Side-chain replacements in a nanobody directed at a DUF3024 protein

The target was a DUF3024 domain-containing protein from Alcaligenaceae, and the sequence used may represent only one domain of it. Its binding site lay mostly on strands, where hydrophobic side chains were interspersed with charged ones. The binder was a nanobody (VHH) of 115 residues. All structures and outcomes reported here were predicted by a model, and none was measured experimentally.

Target sequence: MAFSELELARVHRTMASYIARRRPRPEIREQLDIGYSVEGQSVIIHEDRQLYDGSRLLEPIAKATWVKTQKVWKVFWMRADLRWHSYEPLAKTSTLDKVLAGLDADPYGCFWG

Starting nanobody: EVQLVESGGGLVQAGESLRLSCAASGSITNIELMGWYRQPPGKQREGVAAIVAGGLIKYAESVKGRFAISKANAKNTVYLQMNSLRPEDTAVYYCKVEWNDEEYWGQGTQVTVSS

A model of the two together, with the target as the first chain:
Amino acid sequence: MAFSELELARVHRTMASYIARRRPRPEIREQLDIGYSVEGQSVIIHEDRQLYDGSRLLEPIAKATWVKTQKVWKVFWMRADLRWHSYEPLAKTSTLDKVLAGLDADPYGCFWG
Amino acid sequence: EVQLVESGGGLVQAGESLRLSCAASGSITNIELMGWYRQPPGKQREGVAAIVAGGLIKYAESVKGRFAISKANAKNTVYLQMNSLRPEDTAVYYCKVEWNDEEYWGQGTQVTVSS
């Protein structure tokens, strides 16, 4: 299942704005940056790091999945067992903007800390 | 069903390298996760490295900078390059695949690092 064209355009617009606001200063972006991708009905936020050998490591930070039948976003974080776990404070959230606001707050240090 | 075949384990001295491989059998698409886990002697199984959807990679902190995970998509094969091995890396290493909300595990391959 995937986003419709209209849904995808809204997702990209929202995520582009979020990433622009959240990105580190331009001077350090070669070393460390953030980005997102869309996989099916999920938006995944990642860190983008330059490794010593010059290659890039894209490391998952958060996943938000749109559940069309329930009209909610489900939010996940990557734990030490290398699996996506439901992030209960944002387990059912109506809009992507509210998801992103919750990620910025990050009161338990699950995403950025 | 999915079957996983690991290879590449063995006995090495500290500081040396090993490369593990794991081939997933079957006609499977949209694999959610391919990764490596390990069980040190007397301890619980722990995550080592995984590739998730979108080509994103997560490492355990203890191996970051020393281990590198990669995959050959056409072969449904995942690799673990283990450099600068330490005695504490000694463990049975297991390949895991998550597909269709199910977990599939290999039988494990022993890695032993002597001082």

Residues are numbered sequentially along each chain, without an antibody numbering scheme. In the starting model, the nanobody's CDR2 lay against a target patch that included I44, H46, L58, P60, M78 and L82, while its CDR3 approached target R83. Each candidate was made from the best design so far and compared with it. All replacements were in the nanobody.

1. With K58->R in CDR2, the candidate was predicted to bind far worse. The lysine had rested against target E59, P60, M78 and L82 and formed a salt bridge with E59, whereas the arginine variant could not be placed reliably. Since the charge was preserved, the broader guanidinium group may have been the difficulty. The starting design was retained.

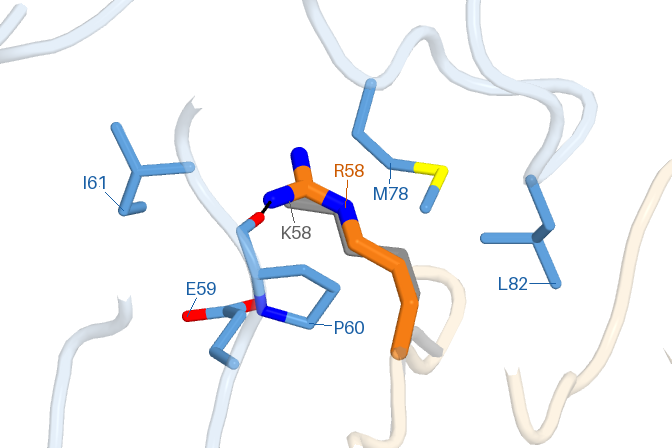
K58->R is shown with target E59, P60, M78 and L82, with the old side chain gray, the new one orange and target residues blue, as in all close-ups. Each close-up shows one of several predicted models, with close polar atoms joined by dashes; the description keeps to bonds found in a majority of the models.

2. The CDR2 pair A50->P and G55->R was far inferior by the score and was discarded. Nanobody A50 had contacted target L82, and G55 had grazed target L58, but the variant had no dependable binding arrangement. Proline removes a backbone hydrogen-bond donor and losing glycine restricts a turn, so either could have disturbed CDR2.

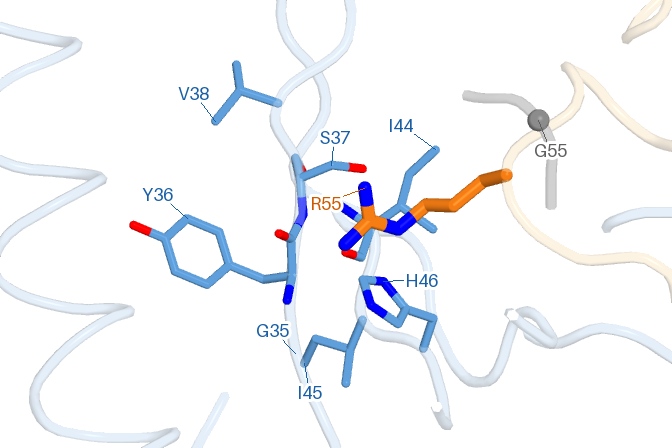
G55->R is shown near target S37, I44 and H46, with the variant laid onto the earlier design's pose.

3. L56->I in CDR2 made the modelled interaction much weaker. The leucine had nestled among target I44, H46, L58 and P60, and with isoleucine the position of the binder became uncertain. The two side chains are isomers, which suggested that shape mattered here as well as hydrophobicity. Leucine stayed.

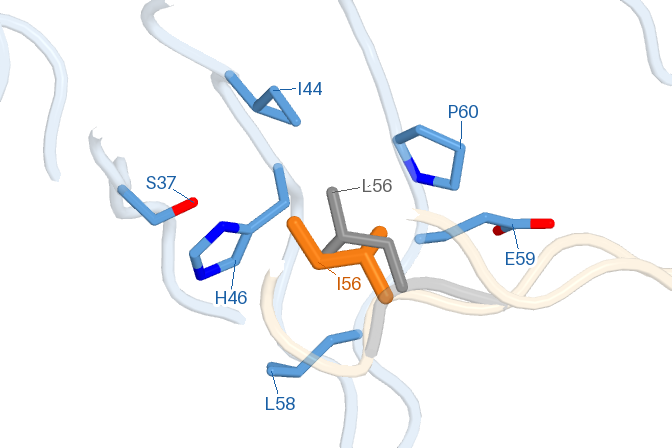
L56->I is shown among target I44, H46, L58 and P60.

4. The candidate carrying E98->Q in CDR3 was predicted to bind better and became the best design so far. The glutamate had formed a salt bridge with target R83, while the glutamine made no persistent contact, and nanobody K58 also stopped leaning on target E59. These losses did not explain the gain. Possibly the bridge had been worth little, since nanobody E103 already paired with R83 in the starting model.

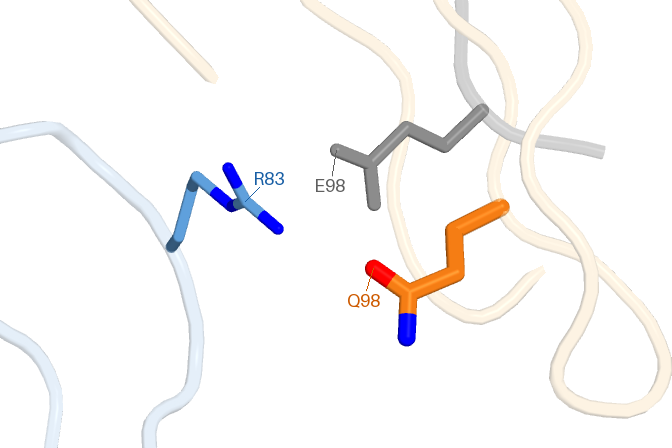
E98->Q is shown beside target R83.

5. Combining E32->Q in CDR1 with L56->I gave a candidate that was inferior by the score, and neither was kept. Position 32 had no stable contact in either form. The isoleucine met the same target residues as leucine and also reached E59, but nanobody V52 lost its contact with target P60. Branching closer to the backbone may have shifted CDR2, although the two effects could not be separated.

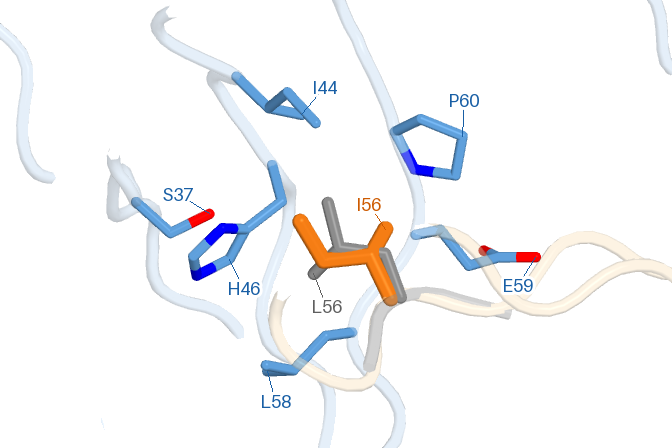
L56->I is shown with target I44, H46, L58, E59 and P60.

6. The modelled interaction weakened sharply with L56->W, which was rejected. Leucine's contacts with target I44, H46, L58 and P60 gave way to a complex that could not be modelled with confidence. The rigid indole was probably a poor match for a space that suited a smaller aliphatic group.

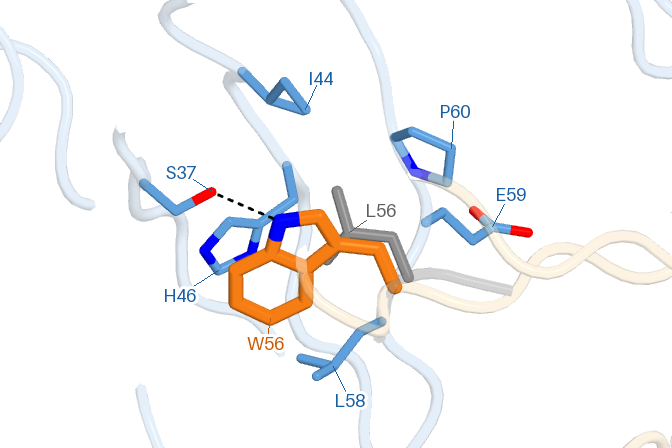
L56->W is shown near target S37, I44, H46, L58 and P60.

7. Together, I31->W in CDR1 and W99->E in CDR3 were superior by the score, and both were carried forward. Neither position held a lasting contact with the target before or after, but nanobody V52 gained one with target W84. An indirect adjustment of the loops was plausible, though neither replacement could be credited individually.

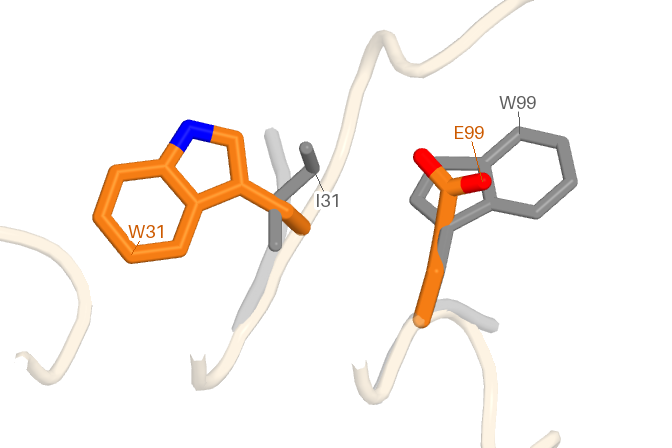
I31->W and W99->E are shown, with no target residue close enough to be drawn.

8. On this new background, K58->R was predicted to bind worse and was not adopted. The lysine had lain against target P60, M78 and L82. Arginine kept those contacts, added E59 and donated a hydrogen bond to the P60 backbone. The added contacts did not account for the decline, but accommodating the larger head group may have carried a cost.

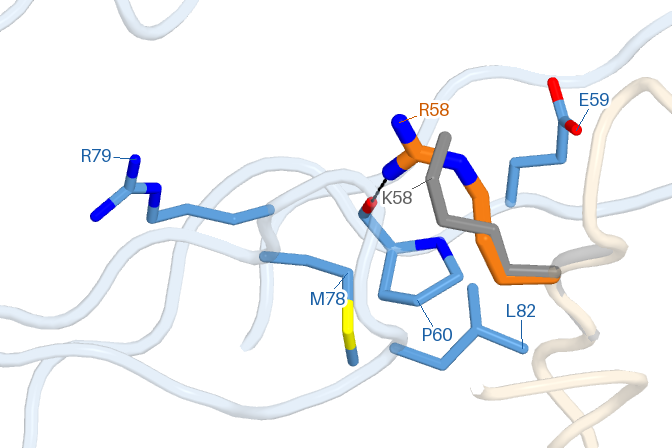
K58->R is shown with target E59, P60, M78 and L82.

9. A50->T with G55->P left the modelled interaction far weaker, and both were dropped. Alanine had touched target L82 and glycine had brushed target L58, while the variant yielded no trustworthy complex. As in candidate 2, two small CDR2 residues had been enlarged at once, so crowding or backbone strain at either could have been responsible.

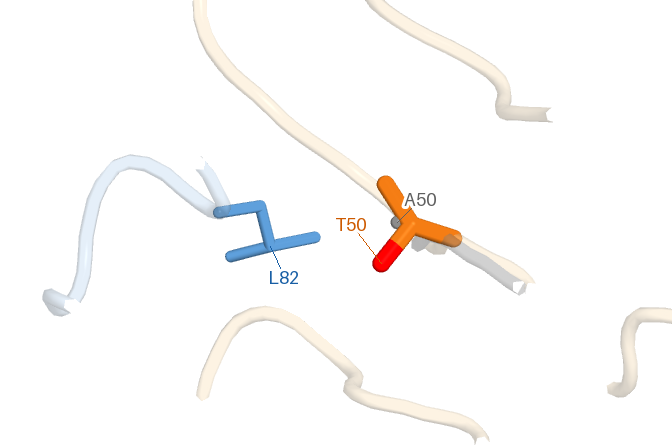
A50->T is shown next to target L82.

10. Y59->P in CDR2 proved inferior by the score. The tyrosine had only skimmed target L57 and L82, and the proline sat more firmly on L57 while losing L82. Proline generally suits strands poorly, and it may have distorted the backbone next to nanobody K58. Tyrosine was retained.

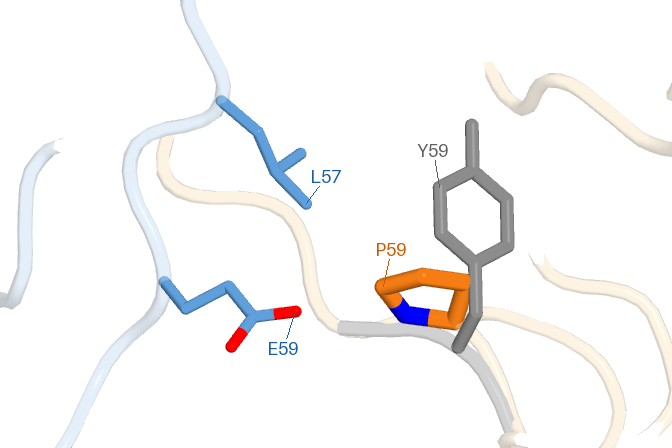
Y59->P is shown with target L57 and E59.

11. A candidate bearing both L56->F and K58->R was predicted to bind much worse and was set aside. The original side chains had together covered target I44, H46, L58, P60, M78 and L82, and the variant found no reliable placement. Arginine had already been unfavorable alone, so the effect of phenylalanine remained unresolved.

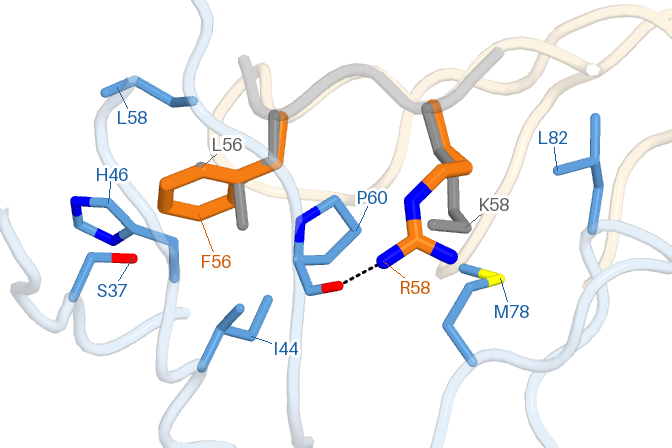
L56->F and K58->R are shown with target I44, H46, L58, P60, M78 and L82.

12. L33->I in CDR1 left the modelled interaction essentially unchanged. Leucine had made glancing contact with target M78 and L82, and isoleucine extended this, just as lightly, to R83 and W84. Such loose packing presumably tolerated either shape. The best design so far kept its leucine.

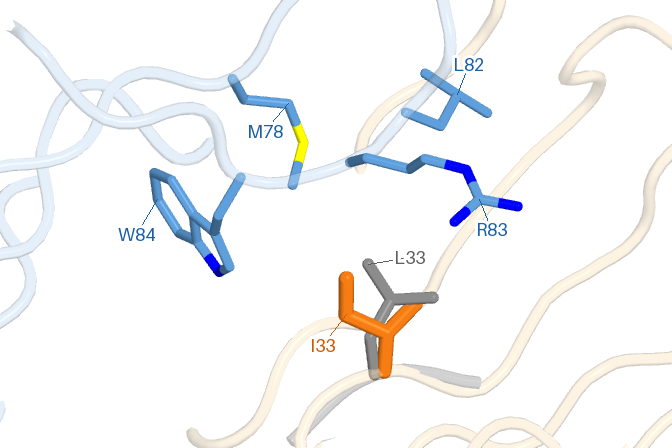
L33->I is shown near target M78, L82, R83 and W84.

13. With K58->L, the candidate was far inferior by the score and was not kept. Lysine's contacts with target P60, M78 and L82 had been largely hydrophobic, yet leucine gave no credible complex. The position seemed to need lysine's unbranched reach, its charge near target E59, or both.

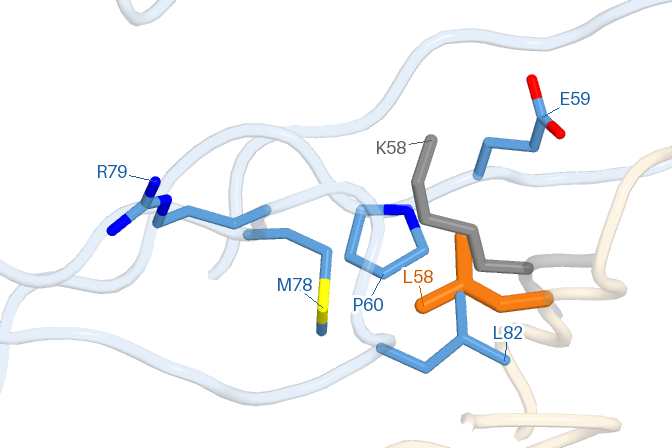
K58->L is shown with target E59, P60, M78 and L82.

14. L56->Y was predicted to bind far worse, so leucine remained. The tyrosine preserved the contacts with target I44, H46, L58 and P60 and added hydrogen bonds to target S37 and H46. The contacts alone did not explain the result, though it agreed with the inference that an aromatic ring fitted this patch poorly.

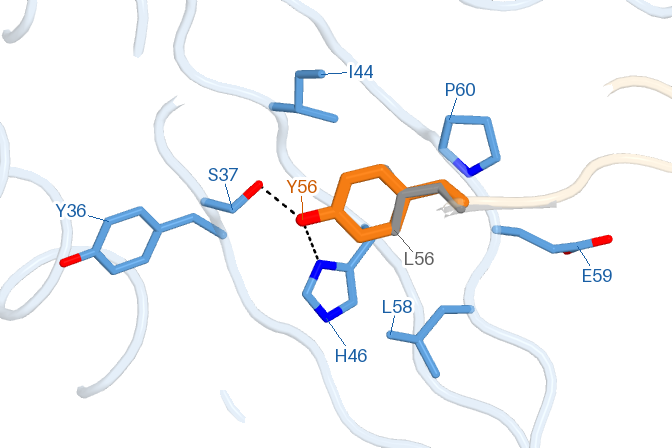
L56->Y is shown with target S37, I44, H46, L58 and P60.

15. K58->W greatly weakened the modelled interaction and was discarded. Where lysine had stretched across target P60, M78 and L82, tryptophan left the binder without a well-defined position. As with arginine and leucine, a slender side chain ending in an amine appeared hard to substitute.

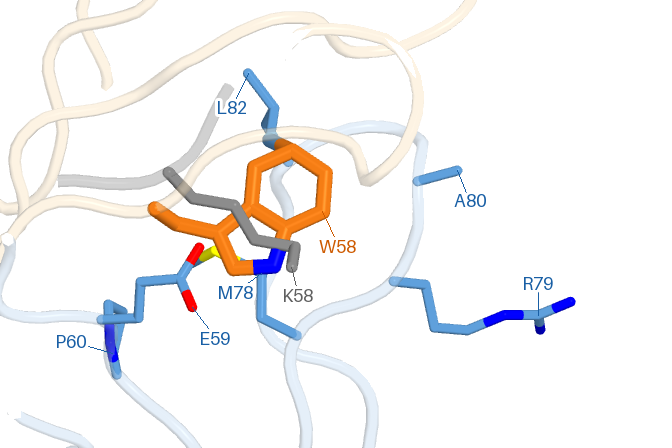
K58->W is shown near target E59, P60, M78 and L82.

16. With K96->M in CDR3, the candidate was predicted to bind better and became the best design so far. The lysine had placed a positive charge close to target R83, whereas methionine packed against that arginine, probably relieving repulsion. Nanobody L33 now settled onto target R83 and W84, and framework Y37 onto R83. Meanwhile, nanobody A50, A53 and L56 lost their contacts with target L82, E39 and I44, respectively, suggesting a shift toward R83.

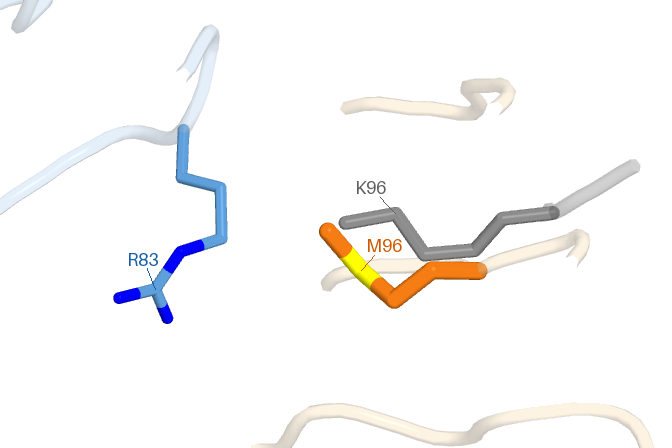
K96->M is shown beside target R83.

17. G55->E in CDR2 was inferior by the score and was not retained. Neither residue contacted the target consistently, but nanobody L33 came away from target R83, and framework K64 lost its salt bridge with target E59. The effect was probably indirect, perhaps through the loss of glycine's backbone freedom.

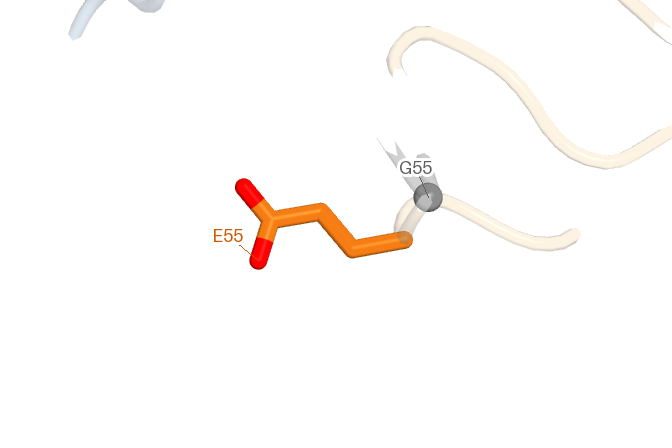
G55->E is shown, with no target residue near enough to be drawn.

The best design overall was candidate 16, which carried I31->W, K96->M, E98->Q and W99->E. It was predicted to bind far better than the starting design, although its interface was modelled with only moderate confidence.

Final nanobody: EVQLVESGGGLVQAGESLRLSCAASGSITNWELMGWYRQPPGKQREGVAAIVAGGLIKYAESVKGRFAISKANAKNTVYLQMNSLRPEDTAVYYCMVQENDEEYWGQGTQVTVSS

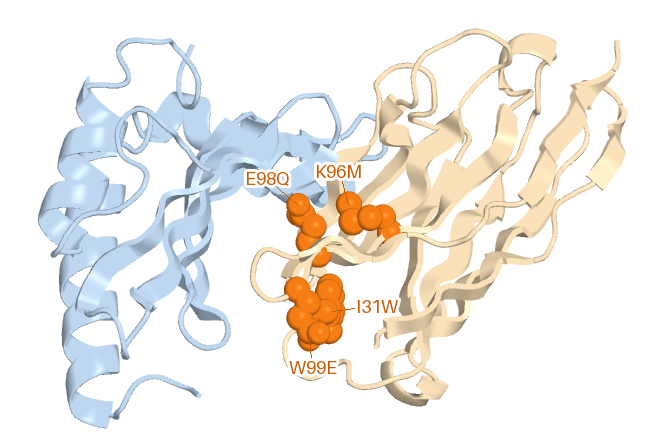
The whole final complex is shown with the target pale blue, the binder pale orange and the side chains that differ from the start as orange spheres.

Taken together, the predictions favored a binder that covered two neighboring parts of this target. On the first, around target H46, L58, P60 and L82, they favored nanobody L56 and K58, with V52 bridging target P60 and W84. On the second, around target R83 and W84, they favored uncharged side chains at nanobody positions 96 and 98. In the final model, M96 lay against R83, and Q98 rested on W84 and hydrogen-bonded to its backbone. Nanobody L33 and Y37 added packing here, and Y37 also hydrogen-bonded to the backbone of target L82. Salt bridges joined nanobody E32, K64, D101 and E103 to target K63, E59, K74 and R83, respectively, although none was tested in isolation and K64 also sat near the like charge of target R49.

The predictions disfavored a positive charge at nanobody position 96 beside target R83, isoleucine or aromatic rings at 56, every tested alternative to lysine at 58, and proline at 59. They also supported keeping glycine at 55 and, less certainly, alanine at 50. Within CDR2, they preferred the existing side-chain shapes even to replacements that offered additional hydrogen bonds.